Minibinder mutants against a DUF721 domain-containing protein

A tyrosine with a phenylalanine one helical turn away marked the binding site on the target, a DUF721 domain-containing protein from the Bacteroidota/Chlorobiota group. Around this aromatic pair lay a leucine-rich helix and strands bearing charged and polar side chains. All structures and binding effects described here were computed, and none was measured.

Target sequence: MIRKENMQSIGDALKQLVQSLGIEKQVEQYKIFDVWNEVVGPQVAKVAQPERIQNGVLIVAVNNAPWRSELTFRKRELLEKIHERTNSASITDIKFR

Starting binder, 93 residues: SVEEELQATIAELIELLRTKLIAAYKKEREAGAKVAAEGTEEAEEELEEAQDAKARLRKLLFKIMAAAPDIDEMSPAAQIVKLKELMVEVRAQ

In the starting model, binder helix 1 laid I14, L17, L21, I22 and Y25 along target A13, L14, L17, L21 and I23. From helix 2, L61, I64 and M65 covered target L14, V18 and V27, while R58, K59 and F62 surrounded the target tyrosine, Y30. This design was the first baseline. Each mutant was made from the current baseline and compared with it, and only improvements were carried forward.

R18M+D72K came out far behind in the prediction. Binder R18 had rested against target L17 and hydrogen-bonded to S20, and binder D72 had hydrogen-bonded to the backbone of target I10 and G11. The mutant could not be placed reliably on the target. Lysine cannot accept backbone hydrogen bonds as aspartate does, and methionine lacks arginine's donors, so either mutation could have been responsible.

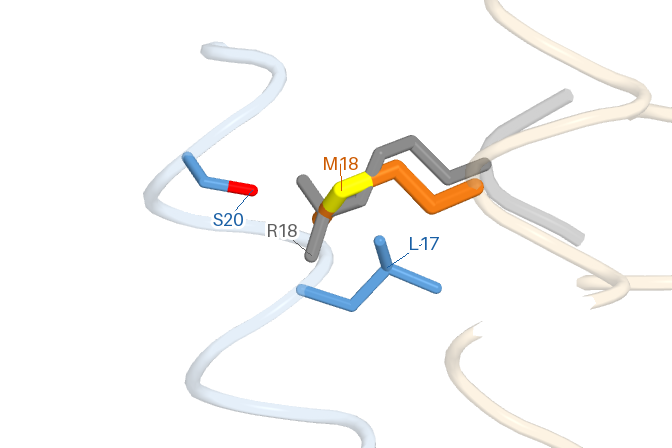
R18M beside target L17 and S20, with the old side chain gray, the new one orange and target residues blue. Only one of the repeated predictions is pictured each time, with dashes for its possible hydrogen bonds; the text follows the consensus of the predictions, so the two can differ.

With L21H+K59E, predicted affinity was about the same. Binder H21 still touched target L21, although binder I22 no longer did. E59 made no lasting contact where the lysine had lain against target Y30 and F33, which suggested that those lysine contacts contributed little.

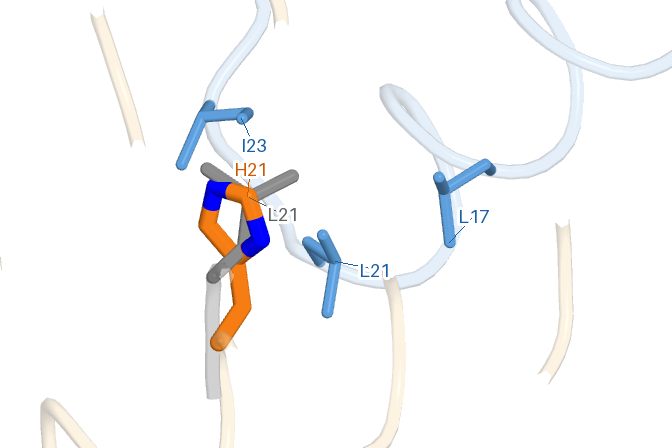
L21H with target L17, L21 and I23.

Q7L left the modelled interaction essentially unchanged. The leucine, early in helix 1, kept the contact with target M7 but could not reproduce glutamine's hydrogen bond to the backbone of target Q8. That bond appeared dispensable.

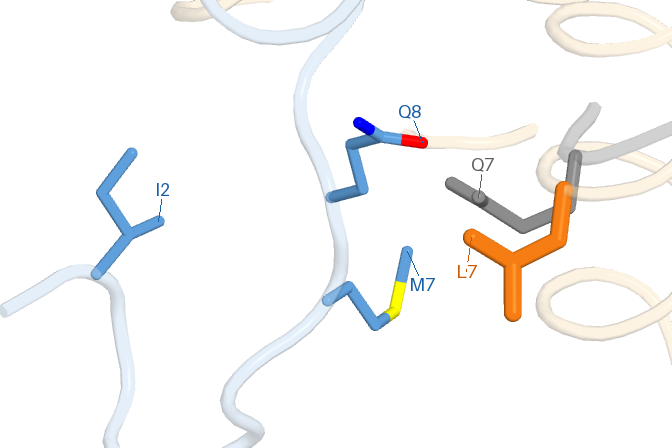
Q7L near target I2, M7 and Q8.

I10S+R18F was expected to reduce affinity. The small serine only grazed target I10, which the isoleucine had covered. Binder F18 touched target L17 and L21 but gave up the hydrogen bond to S20, and several other contacts shifted. Lost hydrophobic cover and the lost bond were both plausible causes.

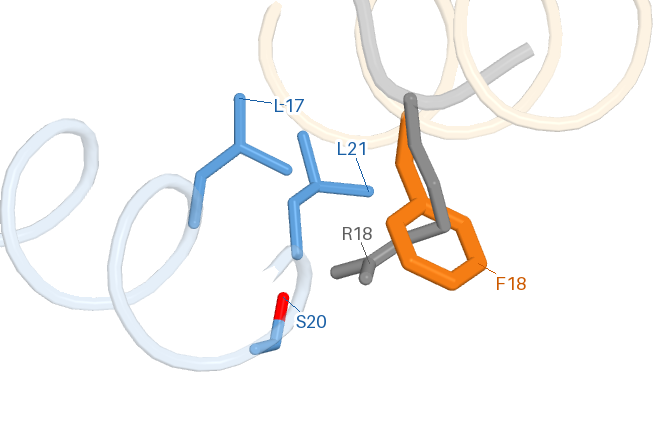
R18F alongside target L17, S20 and L21.

I10K came out level with the baseline in the prediction. The lysine still lay against target I10 and hydrogen-bonded to the backbone of target Q8, while binder Q7 lost its own bond there. Lysine's long aliphatic stem probably stood in for isoleucine in a way that serine could not.

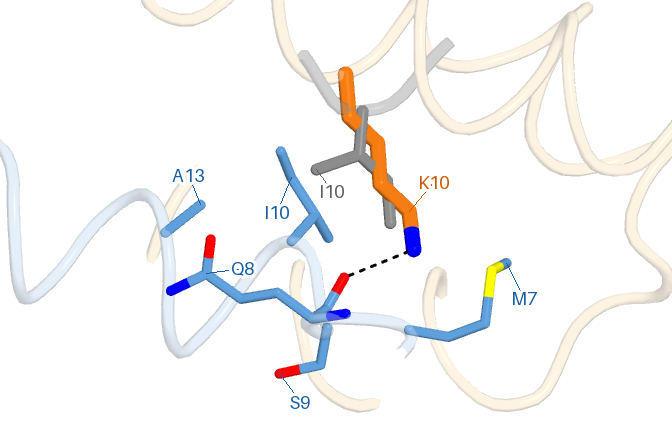
I10K among target M7, Q8, S9, I10 and A13.

The modelled interaction got stronger with K59H+F62Y, which became the baseline. On helix 2, H59 kept the contacts with target Y30 and F33. Y62 kept the phenylalanine's place against target V27, Y30, K31 and D34 and added a hydrogen bond to D34. Elsewhere, binder L21 reached target I23, and binder D52 formed a salt bridge with target R52. The new hydroxyl may have helped, but neither mutation was tested alone.

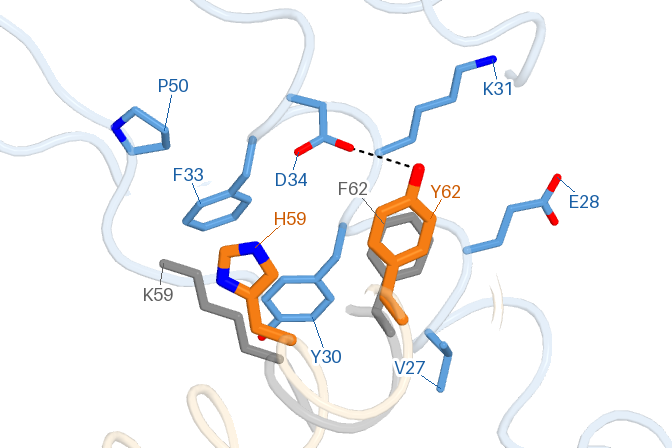
F62Y and K59H with target V27, E28, Y30, K31, F33, D34 and P50.

Predicted affinity decreased with Y62L. Leucine reached target Y30 and K31 but lost V27 and D34, including the hydrogen bond, and the salt bridge from binder D52 also disappeared. A broad aromatic ring seemed to span this face of the target helix better than a shorter, branched side chain.

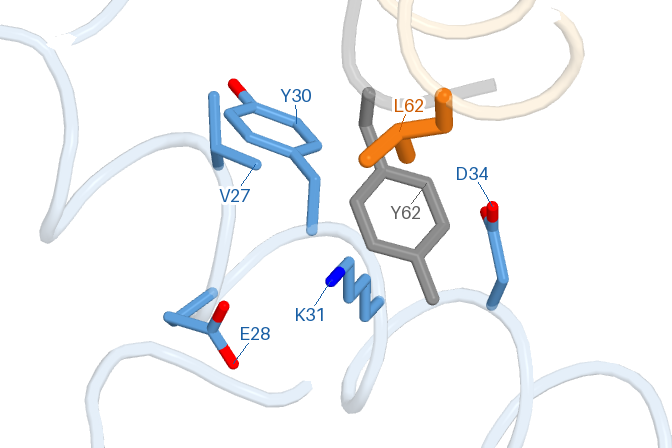
Y62L facing target V27, E28, Y30, K31 and D34.

Q7L, now on the K59H+F62Y baseline, again made no appreciable difference to predicted affinity. The leucine stayed against target M7 without bonding to the Q8 backbone, and binder E3 lost touch with target M7. This end of the interface looked tolerant in both backgrounds.

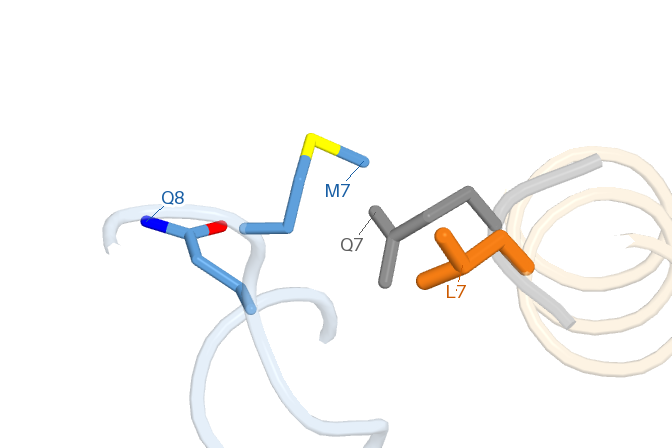
Q7L next to target M7 and Q8.

R58L was expected to be a much stronger binder and was carried forward. In the preceding baseline, this helix 2 arginine had leaned on target Q26, whereas the leucine settled against target Y30. Binder E28 gained a hydrogen bond to target Q54, and binder E48 gained salt bridges to target R52 and R97. A compact nonpolar side chain probably suited the tyrosine ring, and removing a positive charge may have eased the approach to the target arginines. Binder Y62 lost its hydrogen bond to target D34, so that bond was apparently not essential.

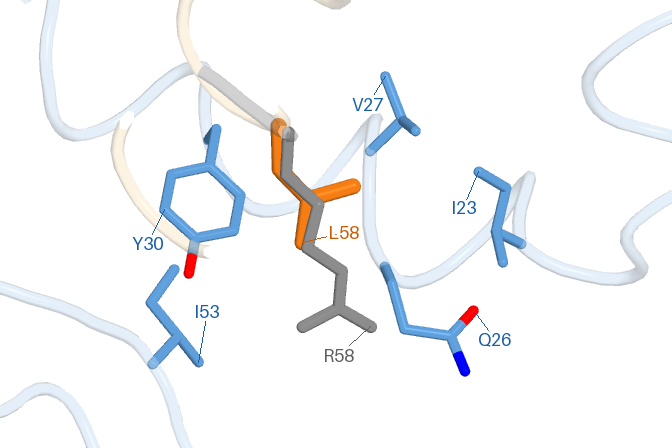
R58L amid target I23, Q26, V27, Y30 and I53.

For Q7S+K54E, the modelled interaction held steady. Binder S7 only brushed target M7 and lacked the bond to the Q8 backbone, while E54 lost the lysine's faint contact with target Q54. The hydrogen bond from binder E28 to target Q54 also went, at no evident cost.

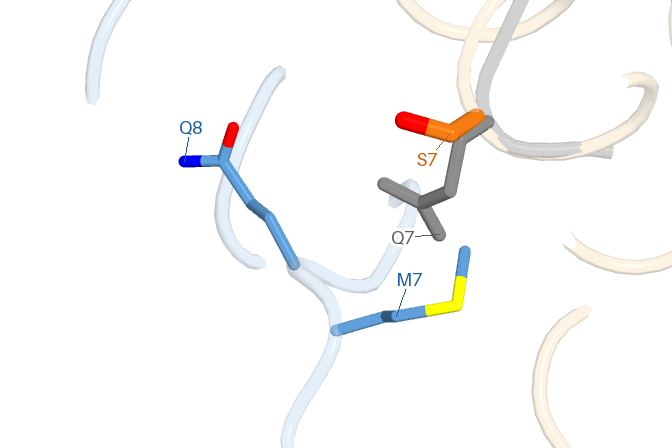
Q7S beside target M7 and Q8.

L61V was expected to bind about as well as the baseline. The shorter side chain on helix 2 kept target V27 but no longer reached V18. Binder M65 also covered target V18, which may explain why the trim was tolerated.

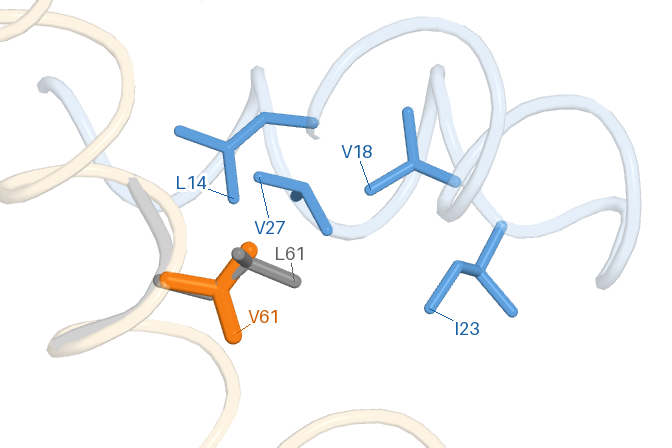
L61V with target L14, V18, I23 and V27.

D52I increased predicted affinity and joined the baseline. The aspartate on helix 2 had formed a salt bridge with target R52 but also sat near the negative charge of target E51. Isoleucine gave up the bridge and rested against E51, and binder Q51 gained a hydrogen bond to target Q54. Relief of repulsion, together with the new contacts, seemed to outweigh the lost ion pair.

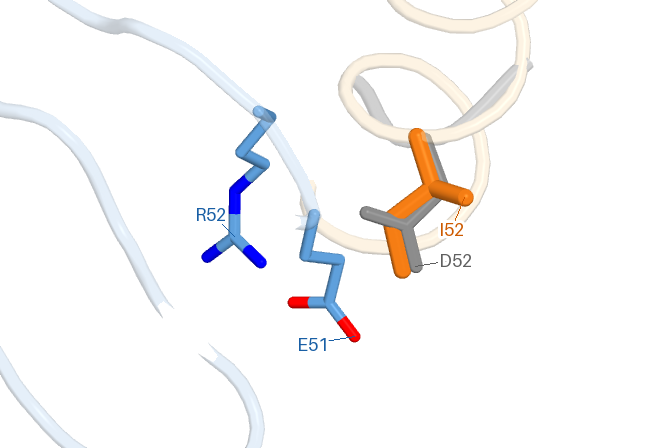
D52I near target E51 and R52.

The modelled interaction got much weaker with L21Y+L61P. Binder Y21 kept target L21 and I23 and added L17, while P61 kept target V27 and traded V18 for L14. Farther along helix 2, Y62, K63 and M65 lost target Y30, D34 and V18, respectively. Proline lacks the backbone amide hydrogen that a helix relies on, so distortion was a likely cause, though the bulky tyrosine could have contributed.

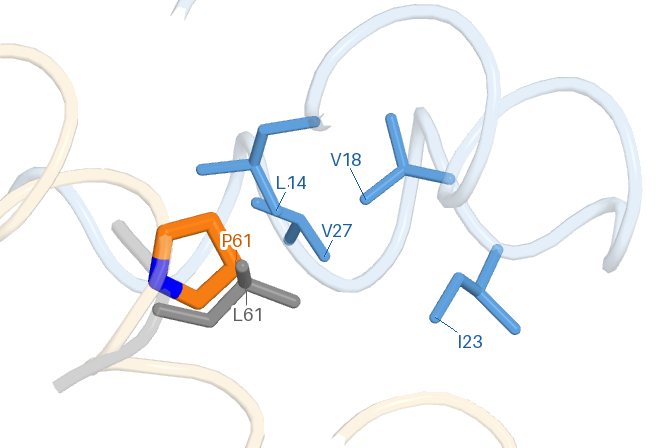
L61P alongside target L14, V18, I23 and V27.

R18V+A55V came out behind in the prediction. Binder V18 kept target L17 but lost the hydrogen bond to S20. On helix 2, V55 retained alanine's contacts with target Y30 and R52 and added F33, while binder E28 and E48 lost their polar links to target Q54 and R52, respectively. The missing arginine, crowding at position 55 or both might account for the decline.

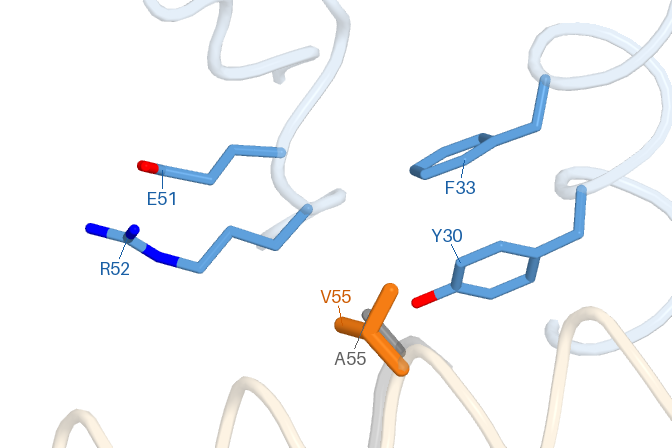
A55V with target Y30, F33, E51 and R52.

A55Y+Y62V was expected to reduce affinity sharply. Binder Y55 kept target Y30 and R52 and reached I53, hydrogen-bonding to its backbone, and V62 still touched target V27, Y30 and K31. These local contacts did not explain the drop. However, binder E28 and Q51 lost contacts with target Q54, so the large ring at 55 may have displaced the strand region, and removing the ring at 62 had already proved costly.

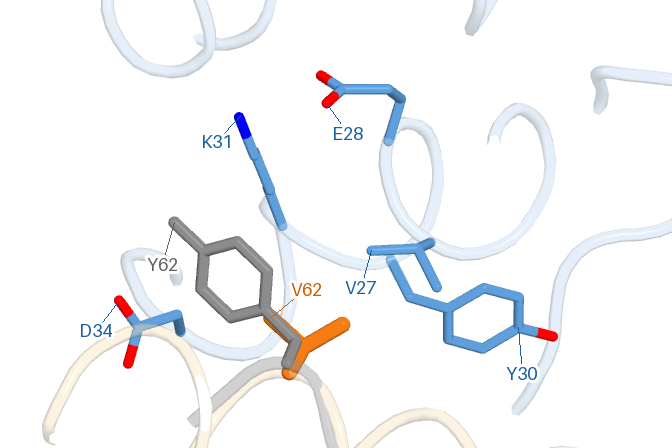
Y62V facing target V27, E28, Y30, K31 and D34.

Predicted affinity scarcely moved with H59Y. Tyrosine reproduced the contacts that histidine made in this baseline, lying against target Y30, F33 and D34 and hydrogen-bonding to D34. Either polar ring appeared to serve, and H59 was retained.

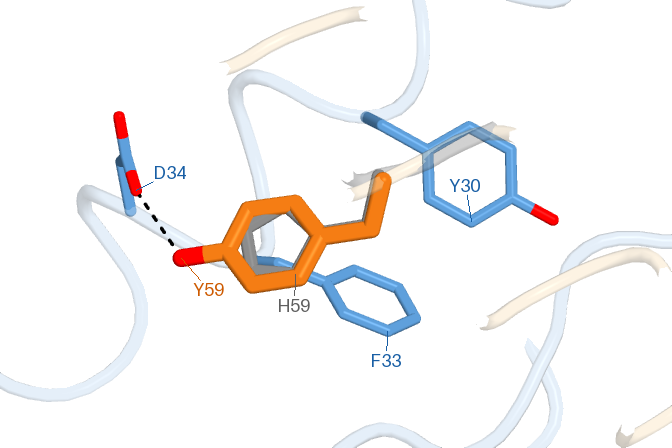
H59Y beside target Y30, F33 and D34.

A55M was expected to be a far weaker binder. Methionine touched target Y30 and F33 but lost R52, while binder I52 parted from target E51 and binder E28 lost its bond to target Q54. This single mutation implicated position 55 directly. Valine, tyrosine and methionine there had all accompanied a decline, suggesting that a small residue let helix 2 sit close to the target's helix and strand at once.

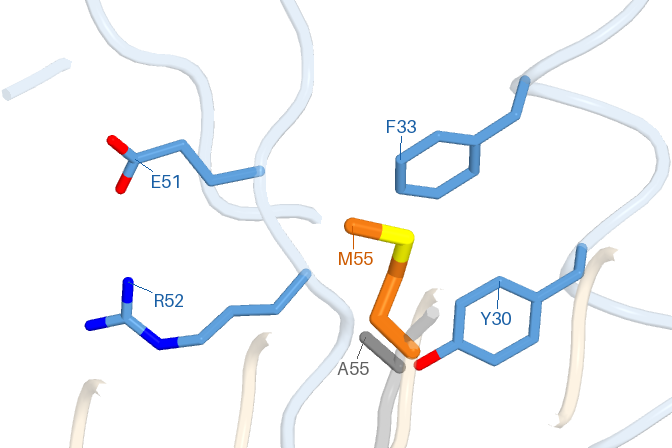
A55M among target Y30, F33, E51 and R52.

The best design overall was D52I+R58L+K59H+F62Y. It came out far ahead of the start in the prediction, with a confidently modelled interface.

Final binder: SVEEELQATIAELIELLRTKLIAAYKKEREAGAKVAAEGTEEAEEELEEAQIAKARLLHLLYKIMAAAPDIDEMSPAAQIVKLKELMVEVRAQ

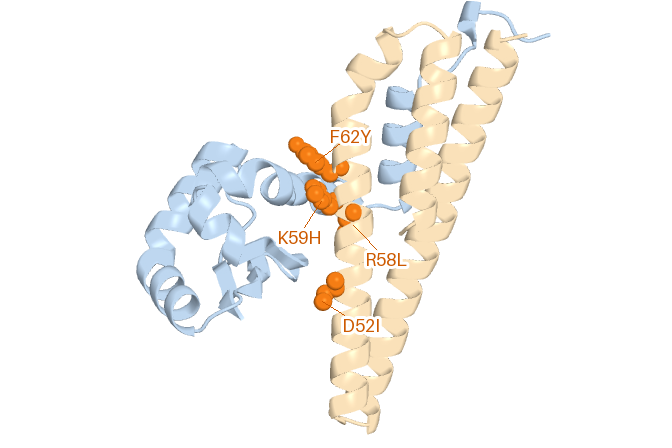
The whole final complex, with the target pale blue, the binder pale orange and side chains that differ from the start as orange spheres.

The predictions favored a close fit of binder helix 2 around target Y30: a small alanine at 55, leucine rather than arginine at 58, and an aromatic ring at 62, with histidine or tyrosine serving equally at 59. Toward the strands, they preferred isoleucine to aspartate at binder position 52, beside target E51, while binder E48 paired with target R52 and R97. Hydrophobic binder residues at 10, 14, 17, 21, 61, 64 and 65 covered the target's nonpolar helical surface, although 14, 17, 64 and 65 were never varied. Binder R18 and D72 supplied hydrogen bonds that seemed worth keeping, on evidence from paired mutations only, whereas position 7 was permissive. The changes to avoid, by these predictions, were added bulk at 55, loss of the ring at 62 and, probably, proline within helix 2.